# Minibinder variants against cytolethal distending toxin C

The target is bacterial cytolethal distending toxin C.

Target sequence: MKKIITLFFMFITLAFATPTGDLKDFTEMVSIRSLETGIFLSAFRDTSKDPIDQNWNIKEIVLSDELKQKDKLADELPFGYVQFTNPKESDLCLAILEDGTFGAKSCQDDLKDGKLETVFSIMPTTTSAVQIRSLVLESDECIVTFFNPNIPIQKRFGIAPCTLDPIFFAEVNELMIITPPLTAATPLE

Starting binder sequence: SPEMFEFLKEIIEEDFDSMSDGEVQELLLLIMQVPGEERKELMKLYRKAMYRRFMKRLFGRRQ

Computed backbone of the complex, before any changes:
Amino acid sequence: MKKIITLFFMFITLAFATPTGDLKDFTEMVSIRSLETGIFLSAFRDTSKDPIDQNWNIKEIVLSDELKQKDKLADELPFGYVQFTNPKESDLCLAILEDGTFGAKSCQDDLKDGKLETVFSIMPTTTSAVQIRSLVLESDECIVTFFNPNIPIQKRFGIAPCTLDPIFFAEVNELMIITPPLTAATPLE
Amino acid sequence: SPEMFEFLKEIIEEDFDSMSDGEVQELLLLIMQVPGEERKELMKLYRKAMYRRFMKRLFGRRQ
């Protein structure tokens, strides 16, 4: 009797449980914003008027053993690796270029040539904010915002040494938040 | 102490996913009281658990 009622309840719930879902499940897109400034991180600000191009898909990747040796902090920091991909073109990645500026390049070509300009490690904090560590140079620098009145605020992103020791607070300029994408939002009644 | 190390390790390995954000922060404070190489090993485990917790919350895909 109790089992029959439980099974009947499960059938009814399953029949009506079409997930409209978690909005995260319908978009893998996110925006990445500085906690310091609220400005979103973009490689396409000057080259695209489409708001979707200002968002990212986050792709988890596994580095080959050869490439992983370029992460000098891999043994101490057991975080995974990611690439930030364009939502409309999955082989177009956020990159830190050799001149220290943010741009875009082929995700696959970067891995093939081993520069790892497109490879990052997201490092959670005790808050909802994260540090985003780059594998360029000595693999010990994080995405930061900086102040310079001669540079448009939207381009005031760079890299600087990460705060890694948990005794110290990370500076607000090295903290990023992963937010809902820049897209049309429909109010619910 | 070996007892404190095993206690904190067990919390990280078995209870972490069910902890609140406040409890996760309290756990870090306890780990920082552990000296030497035991602390380094606990921090490595804690960081790995935090990463999986973050990715699970961000994408809802790793339950």
């Amino acid at each position: 009797m109790k089992k029959i009622i439980t099974l009947f309840f499960m059938f009814i719930t399953l029949a009506f449980a079409t997930p409209t879902g978690d909005l995260k499940d319908f978009t893998e897109m996110v925006s990445i914003r500085s906690l310091e400034t609220g400005i979103f991180l973009s490689a396409f600000r000057d080259t695209s008027k489409d708001p979707i191009d200002q968002n990212w898909n986050i792709k988890e990747i596994v580095l080959s053993d050869e490439l992983k040796q370029k992460d000098k902090l891999a043994d101490e920091l057991p975080f995974g690796y990611v690439q930030f991909t364009n939502p409309k073109e999955s082989d177009l990645c956020l990159a830190i270029l050799e001149d220290g500026t943010f741009g875009a390049k082929s995700c696959q070509d970067d891995l093939k040539d081993g520069k790892l300009e497109t490879v990052f490690s997201i490092m959670p904090t005790t808050t909802s904010a994260v540090q985003i560590r780059s594998l360029v140079l000595e693999s010990d620098e994080c995405i930061v915002t900086f102040f310079n009145p001669n540079i448009p605020i939207q381009k005031r992103f760079g890299i600087a040494p990460c705060t890694l020791d948990p005794i110290f607070f990370a500076e607000v300029n090295e903290l990023m938040i992963i937010t809902p994408p820049l897209t049309a939002a429909t109010p619910l009644e | 102490s070996p007892e404190m190390f095993e206690f904190l390790k067990e919390i990280i390995e078995e209870d972490f996913d069910s902890m609140s954000d406040g409890e996760v922060q309290e756990l870090l404070l306890l780990i920082m009281q552990v000296p030497g190489e035991e602390r380094k090993e606990l921090m490595k485990l804690y960081r790995k658990a935090m990463y999986r917790r973050f990715m699970k919350r961000l994408f809802g895909r790793r339950q």

All structures here are modeled, so every effect on binding is a prediction rather than a measurement.

## 1. D21N, K48R, M55F

The binder receives D21N in helix 2, and K48R and M55F in helix 3. The starting design has no reliable placement on the target, so the old contacts are unknown. The variant ranks higher and becomes the template for further replacements.

N21 now rests against target T126, R48 against target P78, and F55 against target I58, E60 and V82. The aromatic ring may anchor helix 3 on these partly nonpolar strand residues, although any of the replacements could contribute.

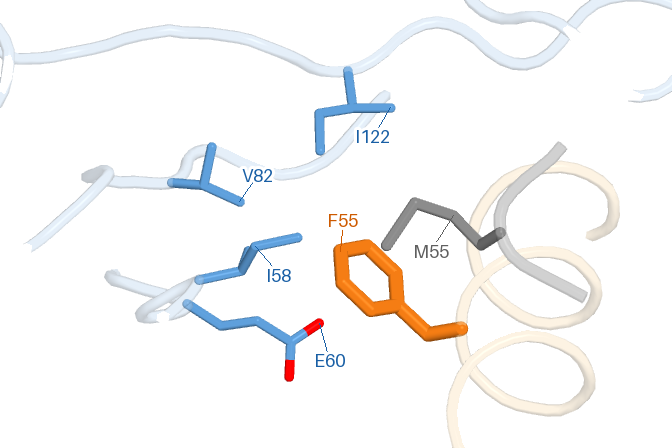
Binder M55F beside target I58, E60, V82 and I122, with the old side chain gray, the new one orange and target residues blue. Dashes in these pictures mark polar contacts in a single prediction; the discussion ignores those that don't recur across predictions.

## 2. S20W, Q25N, E26W

Binder Q25 hydrogen-bonds to target T126 and packs against it, while S20 and E26 have no lasting target contacts. With S20W, Q25N and E26W, the variant ranks lower than the template.

Its position on the target is uncertain. The shorter asparagine may fall short of target T126, or the bulky tryptophans may be hard to accommodate.

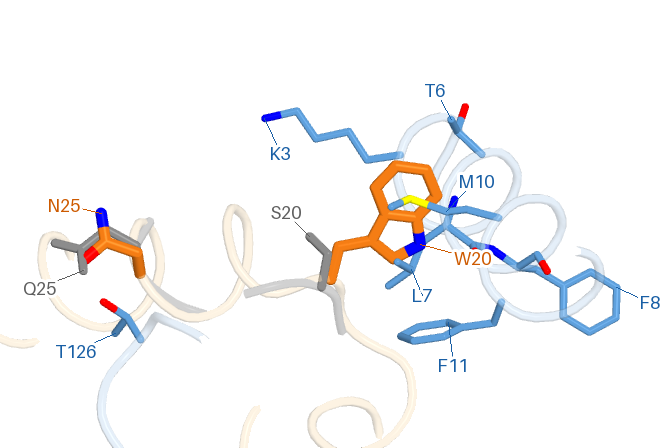
Binder Q25N and S20W overlaid on the template's pose, near target L7, M10, F11 and T126.

## 3. L28N, F54Y, L58I

L28N, F54Y and L58I alter nonpolar contacts: binder L28 meets target P166, F54 sits among target I122, P124, V130 and I178, and L58 also touches target I178. The combination is computed to be strongly unfavorable.

No dependable binding mode emerges. Burying an amide or a hydroxyl against these hydrophobic surfaces is probably costly, though the changed branching at position 58 could also matter.

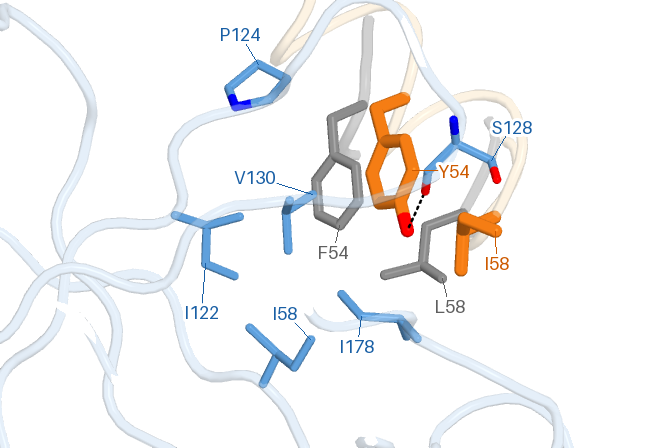
Binder F54Y and L58I with target I122, P124, V130 and I178.

## 4. M32W, K44W

Binder M32 lies against target P166 and I167, while K44 touches target P78 and forms a salt bridge with target D75. Replacing both with tryptophan gives a variant that ranks far lower.

The new contacts cannot be assigned. K44W removes a charge pair, and either large ring may crowd a site that suits a flexible chain.

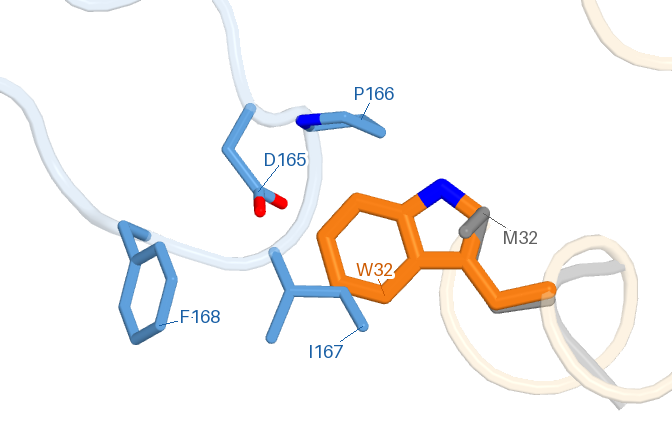
Binder M32W superimposed on the template's pose, beside target D165, P166, I167 and F168.

## 5. R47V, R62D

R47V replaces a binder arginine that runs along target L77, P78 and F79 and hydrogen-bonds to the backbone of target E76. R62D replaces one that only grazes target E28. The pair is computed to be unfavorable.

The binder no longer docks convincingly. Valine may be too short to cover the target loop, and aspartate might be repelled by target E28.

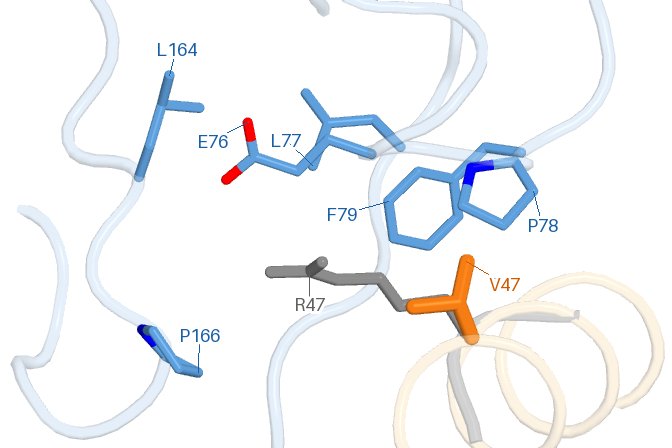
Binder R47V placed in the template's pose, with target E76, L77, P78 and F79.

## 6. Y46L, M50L

In binder helix 3, Y46 brushes target T126, and M50 rests on target P124 and T125. Leucine at both positions ranks lower than the template.

The modeled complex is too uncertain to show contacts. Branched leucine may fit this target loop less well than methionine does, but the loss of Y46 is not tested separately.

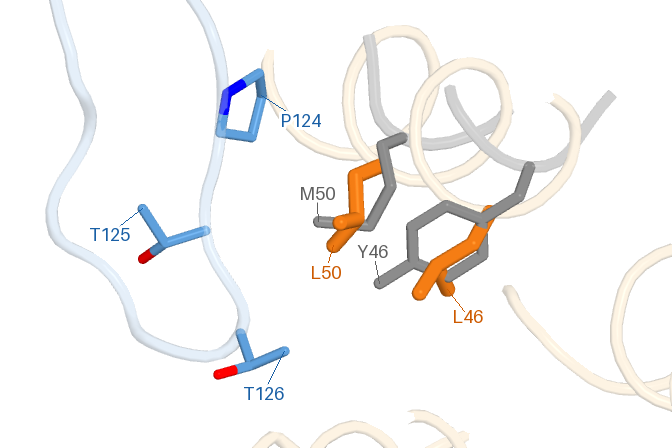
Binder M50L and Y46L next to target P124, T125 and T126.

## 7. R47K, F54L, R57E

This variant combines R47K, F54L and R57E. Binder R47 covers target L77 to F79, F54 occupies the hydrophobic patch around target V130, and R57 has no stable partner on the target. The result ranks far lower.

A clear placement is lost. Leucine probably fills the patch less fully than phenylalanine, while lysine lacks arginine's flat guanidinium group. The charge reversal at position 57 may add to the cost.

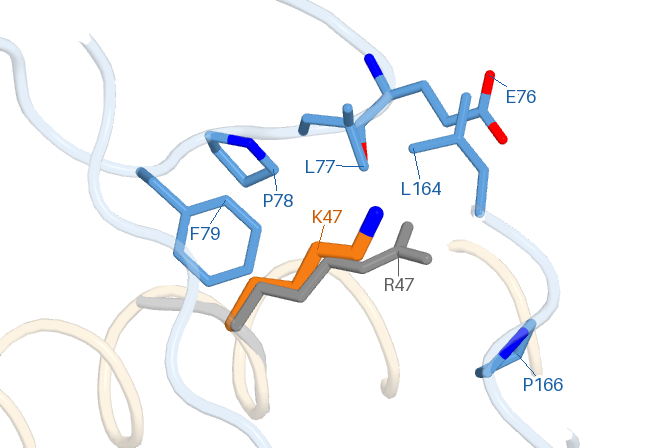
Binder R47K overlaid on the template's pose, near target E76, L77, P78 and F79.

## 8. R57F, L58F, F59E

At the end of binder helix 3, R57 makes no persistent target contact, L58 touches target I178, and F59 leans on target E28. Together, R57F, L58F and F59E are computed to be highly unfavorable.

The binding geometry is unresolved. Phenylalanine may be too large at position 58, and E59 would bring a negative charge close to target E28.

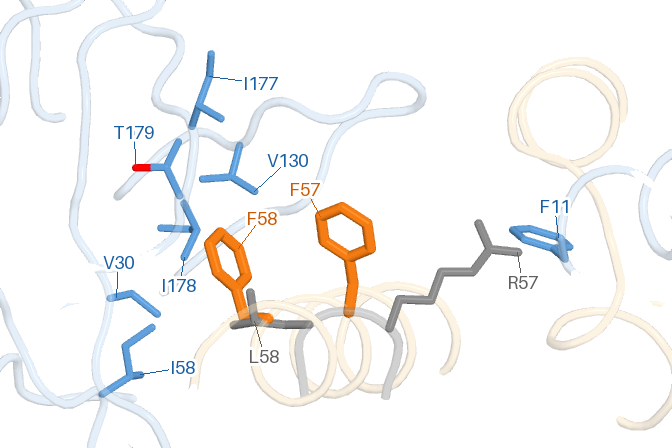
Binder L58F and R57F set into the template's pose, with target V30, I58, V130 and I178.

## 9. S18A, E23D, M50F

S18A and E23D affect binder residues without regular target contacts, while M50F changes the residue lying on target P124 and T125. The variant ranks much lower.

It finds no trustworthy orientation. M50F is the likeliest cause, since it alone alters a contact. Taken with variant 6, this suggests a preference for a slender, flexible side chain at position 50, though neither variant isolates it.

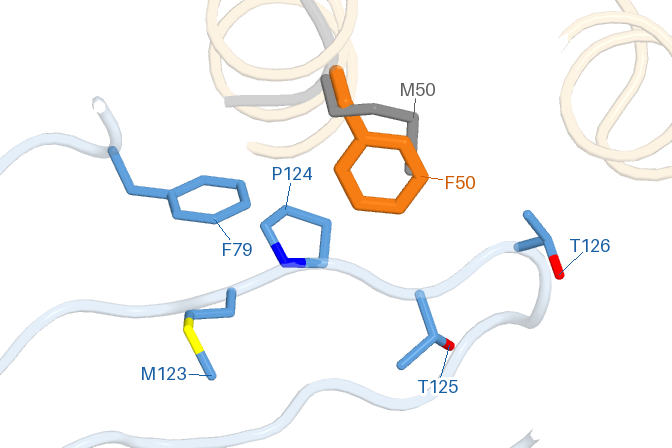
Binder M50F superimposed on the template's pose, beside target F79, P124, T125 and T126.

## 10. Y51H, F54M, R57F

Binder Y51 hydrogen-bonds to target E60 and contacts target F79 and G80. F54 fills the patch around target V130, and R57 lacks a consistent contact. Introducing Y51H, F54M and R57F is computed to be strongly unfavorable.

No new contacts can be read reliably. Like tyrosine and leucine, methionine may be a poor substitute for a wholly nonpolar ring at position 54, although each arrives with other replacements.

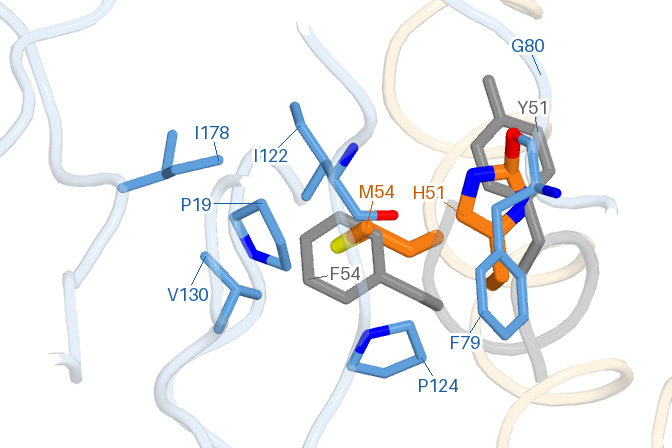
Binder Y51H and F54M among target F79, G80, I122, P124, V130 and I178.

## 11. S20T, L28T, L58R

S20T changes a binder loop residue with no firm target contact. L28T and L58R replace the leucines on target P166 and I178, respectively. Against the template, this variant ranks far lower.

Its docking is ambiguous. A plausible reason is weaker hydrophobic packing, as threonine is smaller and more polar than leucine and arginine puts a charge beside target I178.

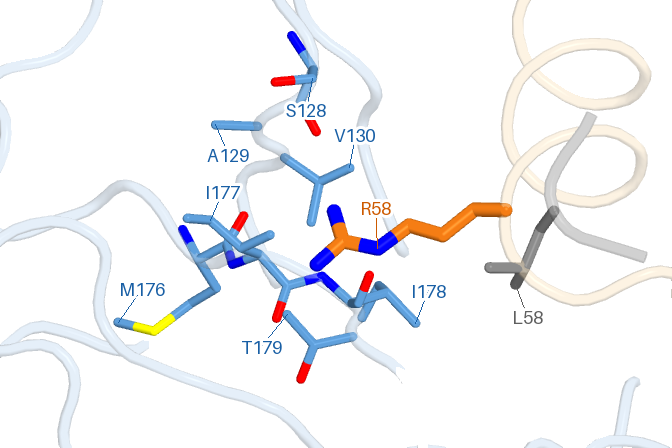
Binder L58R placed in the template's pose, near target V130, I177 and I178.

## 12. R47Y

The single replacement R47Y changes the binder residue that covers target L77, P78 and F79 and hydrogen-bonds to the backbone of target E76. It is computed to be strongly favorable, and the variant becomes the template.

Y47 keeps the packing on all three loop residues without the hydrogen bond, which is therefore dispensable here. An aromatic ring probably complements leucine, proline and phenylalanine better than a charged, flexible chain does. That reading also fits the valine and lysine variants, as neither residue offers a broad, flat face.

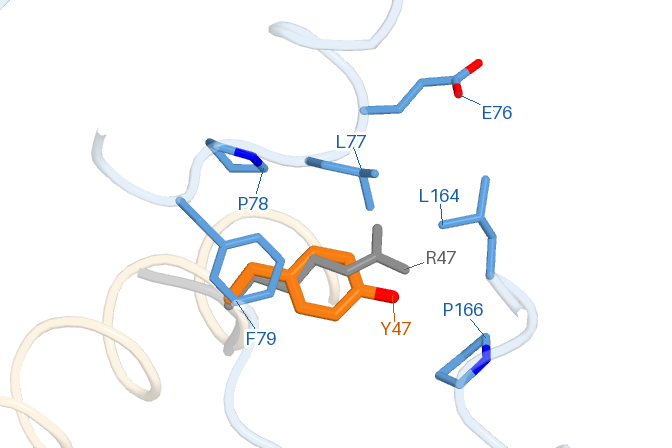
Binder R47Y with target E76, L77, P78 and F79.

## 13. Y51E, R62D

Y51E replaces the binder tyrosine that hydrogen-bonds to target E60 and lies on target F79 and G80. R62D changes a residue with no lasting target contact in the current template. The variant ranks higher, and both replacements are carried forward.

E51 still touches target F79 and hydrogen-bonds to the backbone of target G80, while D62 remains unengaged. Binder R61 gains a salt bridge with target E60. These polar links may explain the gain, though the replacements are not separated. The tolerance of R62D here points toward R47V as the problem in variant 5.

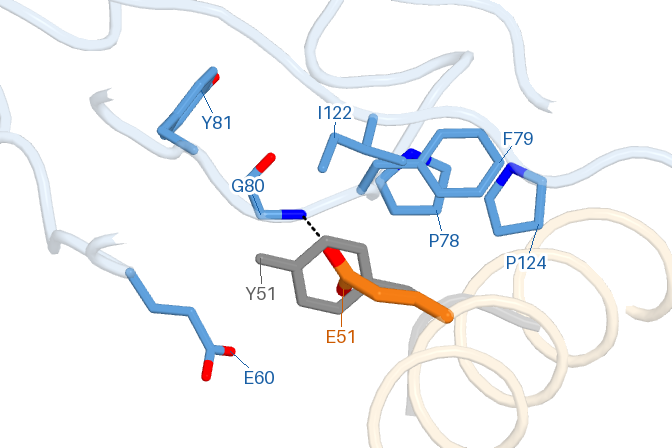
Binder Y51E beside target E60, F79 and G80.

## 14. M19L, L28T, R57N

Of the binder residues changed by M19L, L28T and R57N, only L28 has a steady contact, with target P166. This set ranks far lower, so the template stays.

T28 loses target P166 and only skims target T126, while L19 and N57 gain no stable contacts. Binder N21 also loses its packing on target T126, and F55 its packing on target I58. In line with variants 3 and 11, leucine at position 28 probably helps seat the binder as a whole.

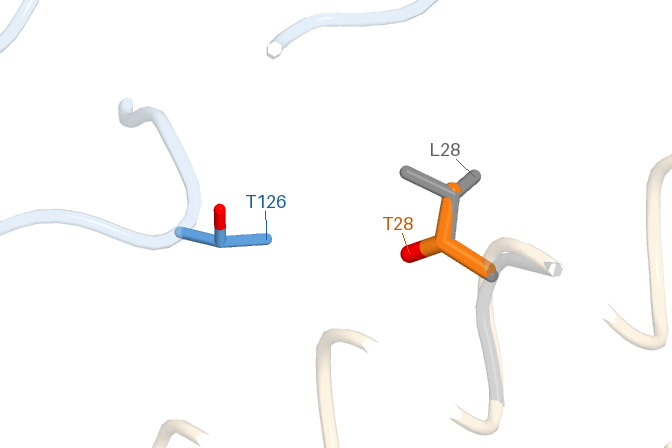
Binder L28T near target T126, with the old binder overlaid on the new pose.

## 15. Q25H, L58V, F59L

Binder Q25 packs against and hydrogen-bonds to target T126, L58 meets target I178, and F59 now touches target E28 and I58. The combination of Q25H, L58V and F59L is computed to be favorable and is kept.

H25 stays on target T126 without the hydrogen bond, V58 retains target I178, and L59 retains only target I58. Binder R61 gains a hydrogen bond to the backbone of target I58, and Q63 gains one to target E60, while F55 loses contact with target I58. Smaller nonpolar residues at the helix end may let the binder's tail settle closer, but no single replacement can be credited.

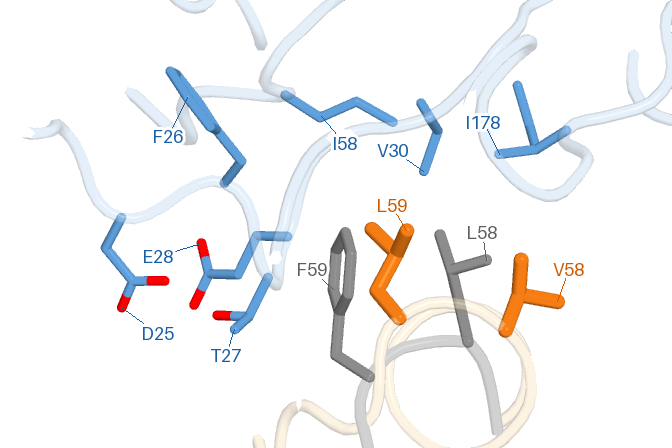
Binder F59L and L58V among target E28, V30, I58 and I178.

## Final design and target preferences

Variant 15 is the best design overall. It ranks far higher than the start and has a confidently predicted interface, carrying D21N, Q25H, R47Y, K48R, Y51E, M55F, L58V, F59L and R62D.

Final binder sequence: SPEMFEFLKEIIEEDFDSMSNGEVHELLLLIMQVPGEERKELMKLYYRAMERRFFKRVLGRDQ

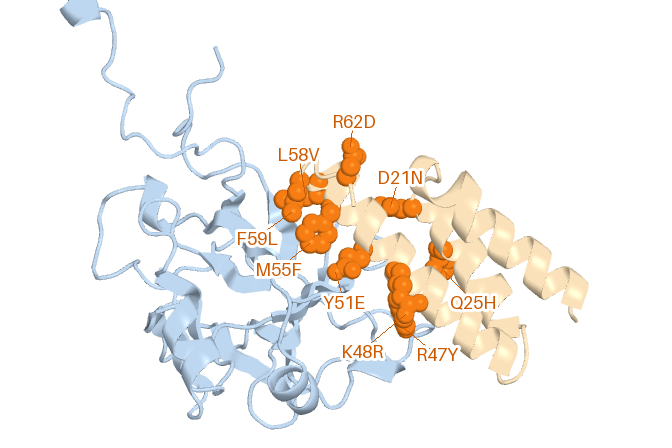
The final complex, with the target pale blue, the binder pale orange and side chains that differ from the start as orange spheres.

The predictions favor a largely nonpolar interface built on binder helix 3. The clearest evidence is for tyrosine at position 47, against target L77, P78 and F79. Grouped replacements also support phenylalanine at 54 on target I122, P124, V130 and I178, flexible methionine at 50 on target P124 and T125, and compact aliphatic residues at 58 and 59. From helix 2, hydrophobic L28 and M32 cover the target loop around P166, while N21 and H25 meet target T126.

Polar links complete the modeled interface: binder E51 reaches the backbone of target G80, R61 pairs with target E28 and E60, and Q63 hydrogen-bonds to target E60.

Although these changes are only tested in combination, the predictions argue against small polar residues at binder position 28, tryptophans at 32 and 44, valine or lysine at 47, leucine or phenylalanine at 50, replacing F54, bulky or charged residues at 58, and glutamate at 59.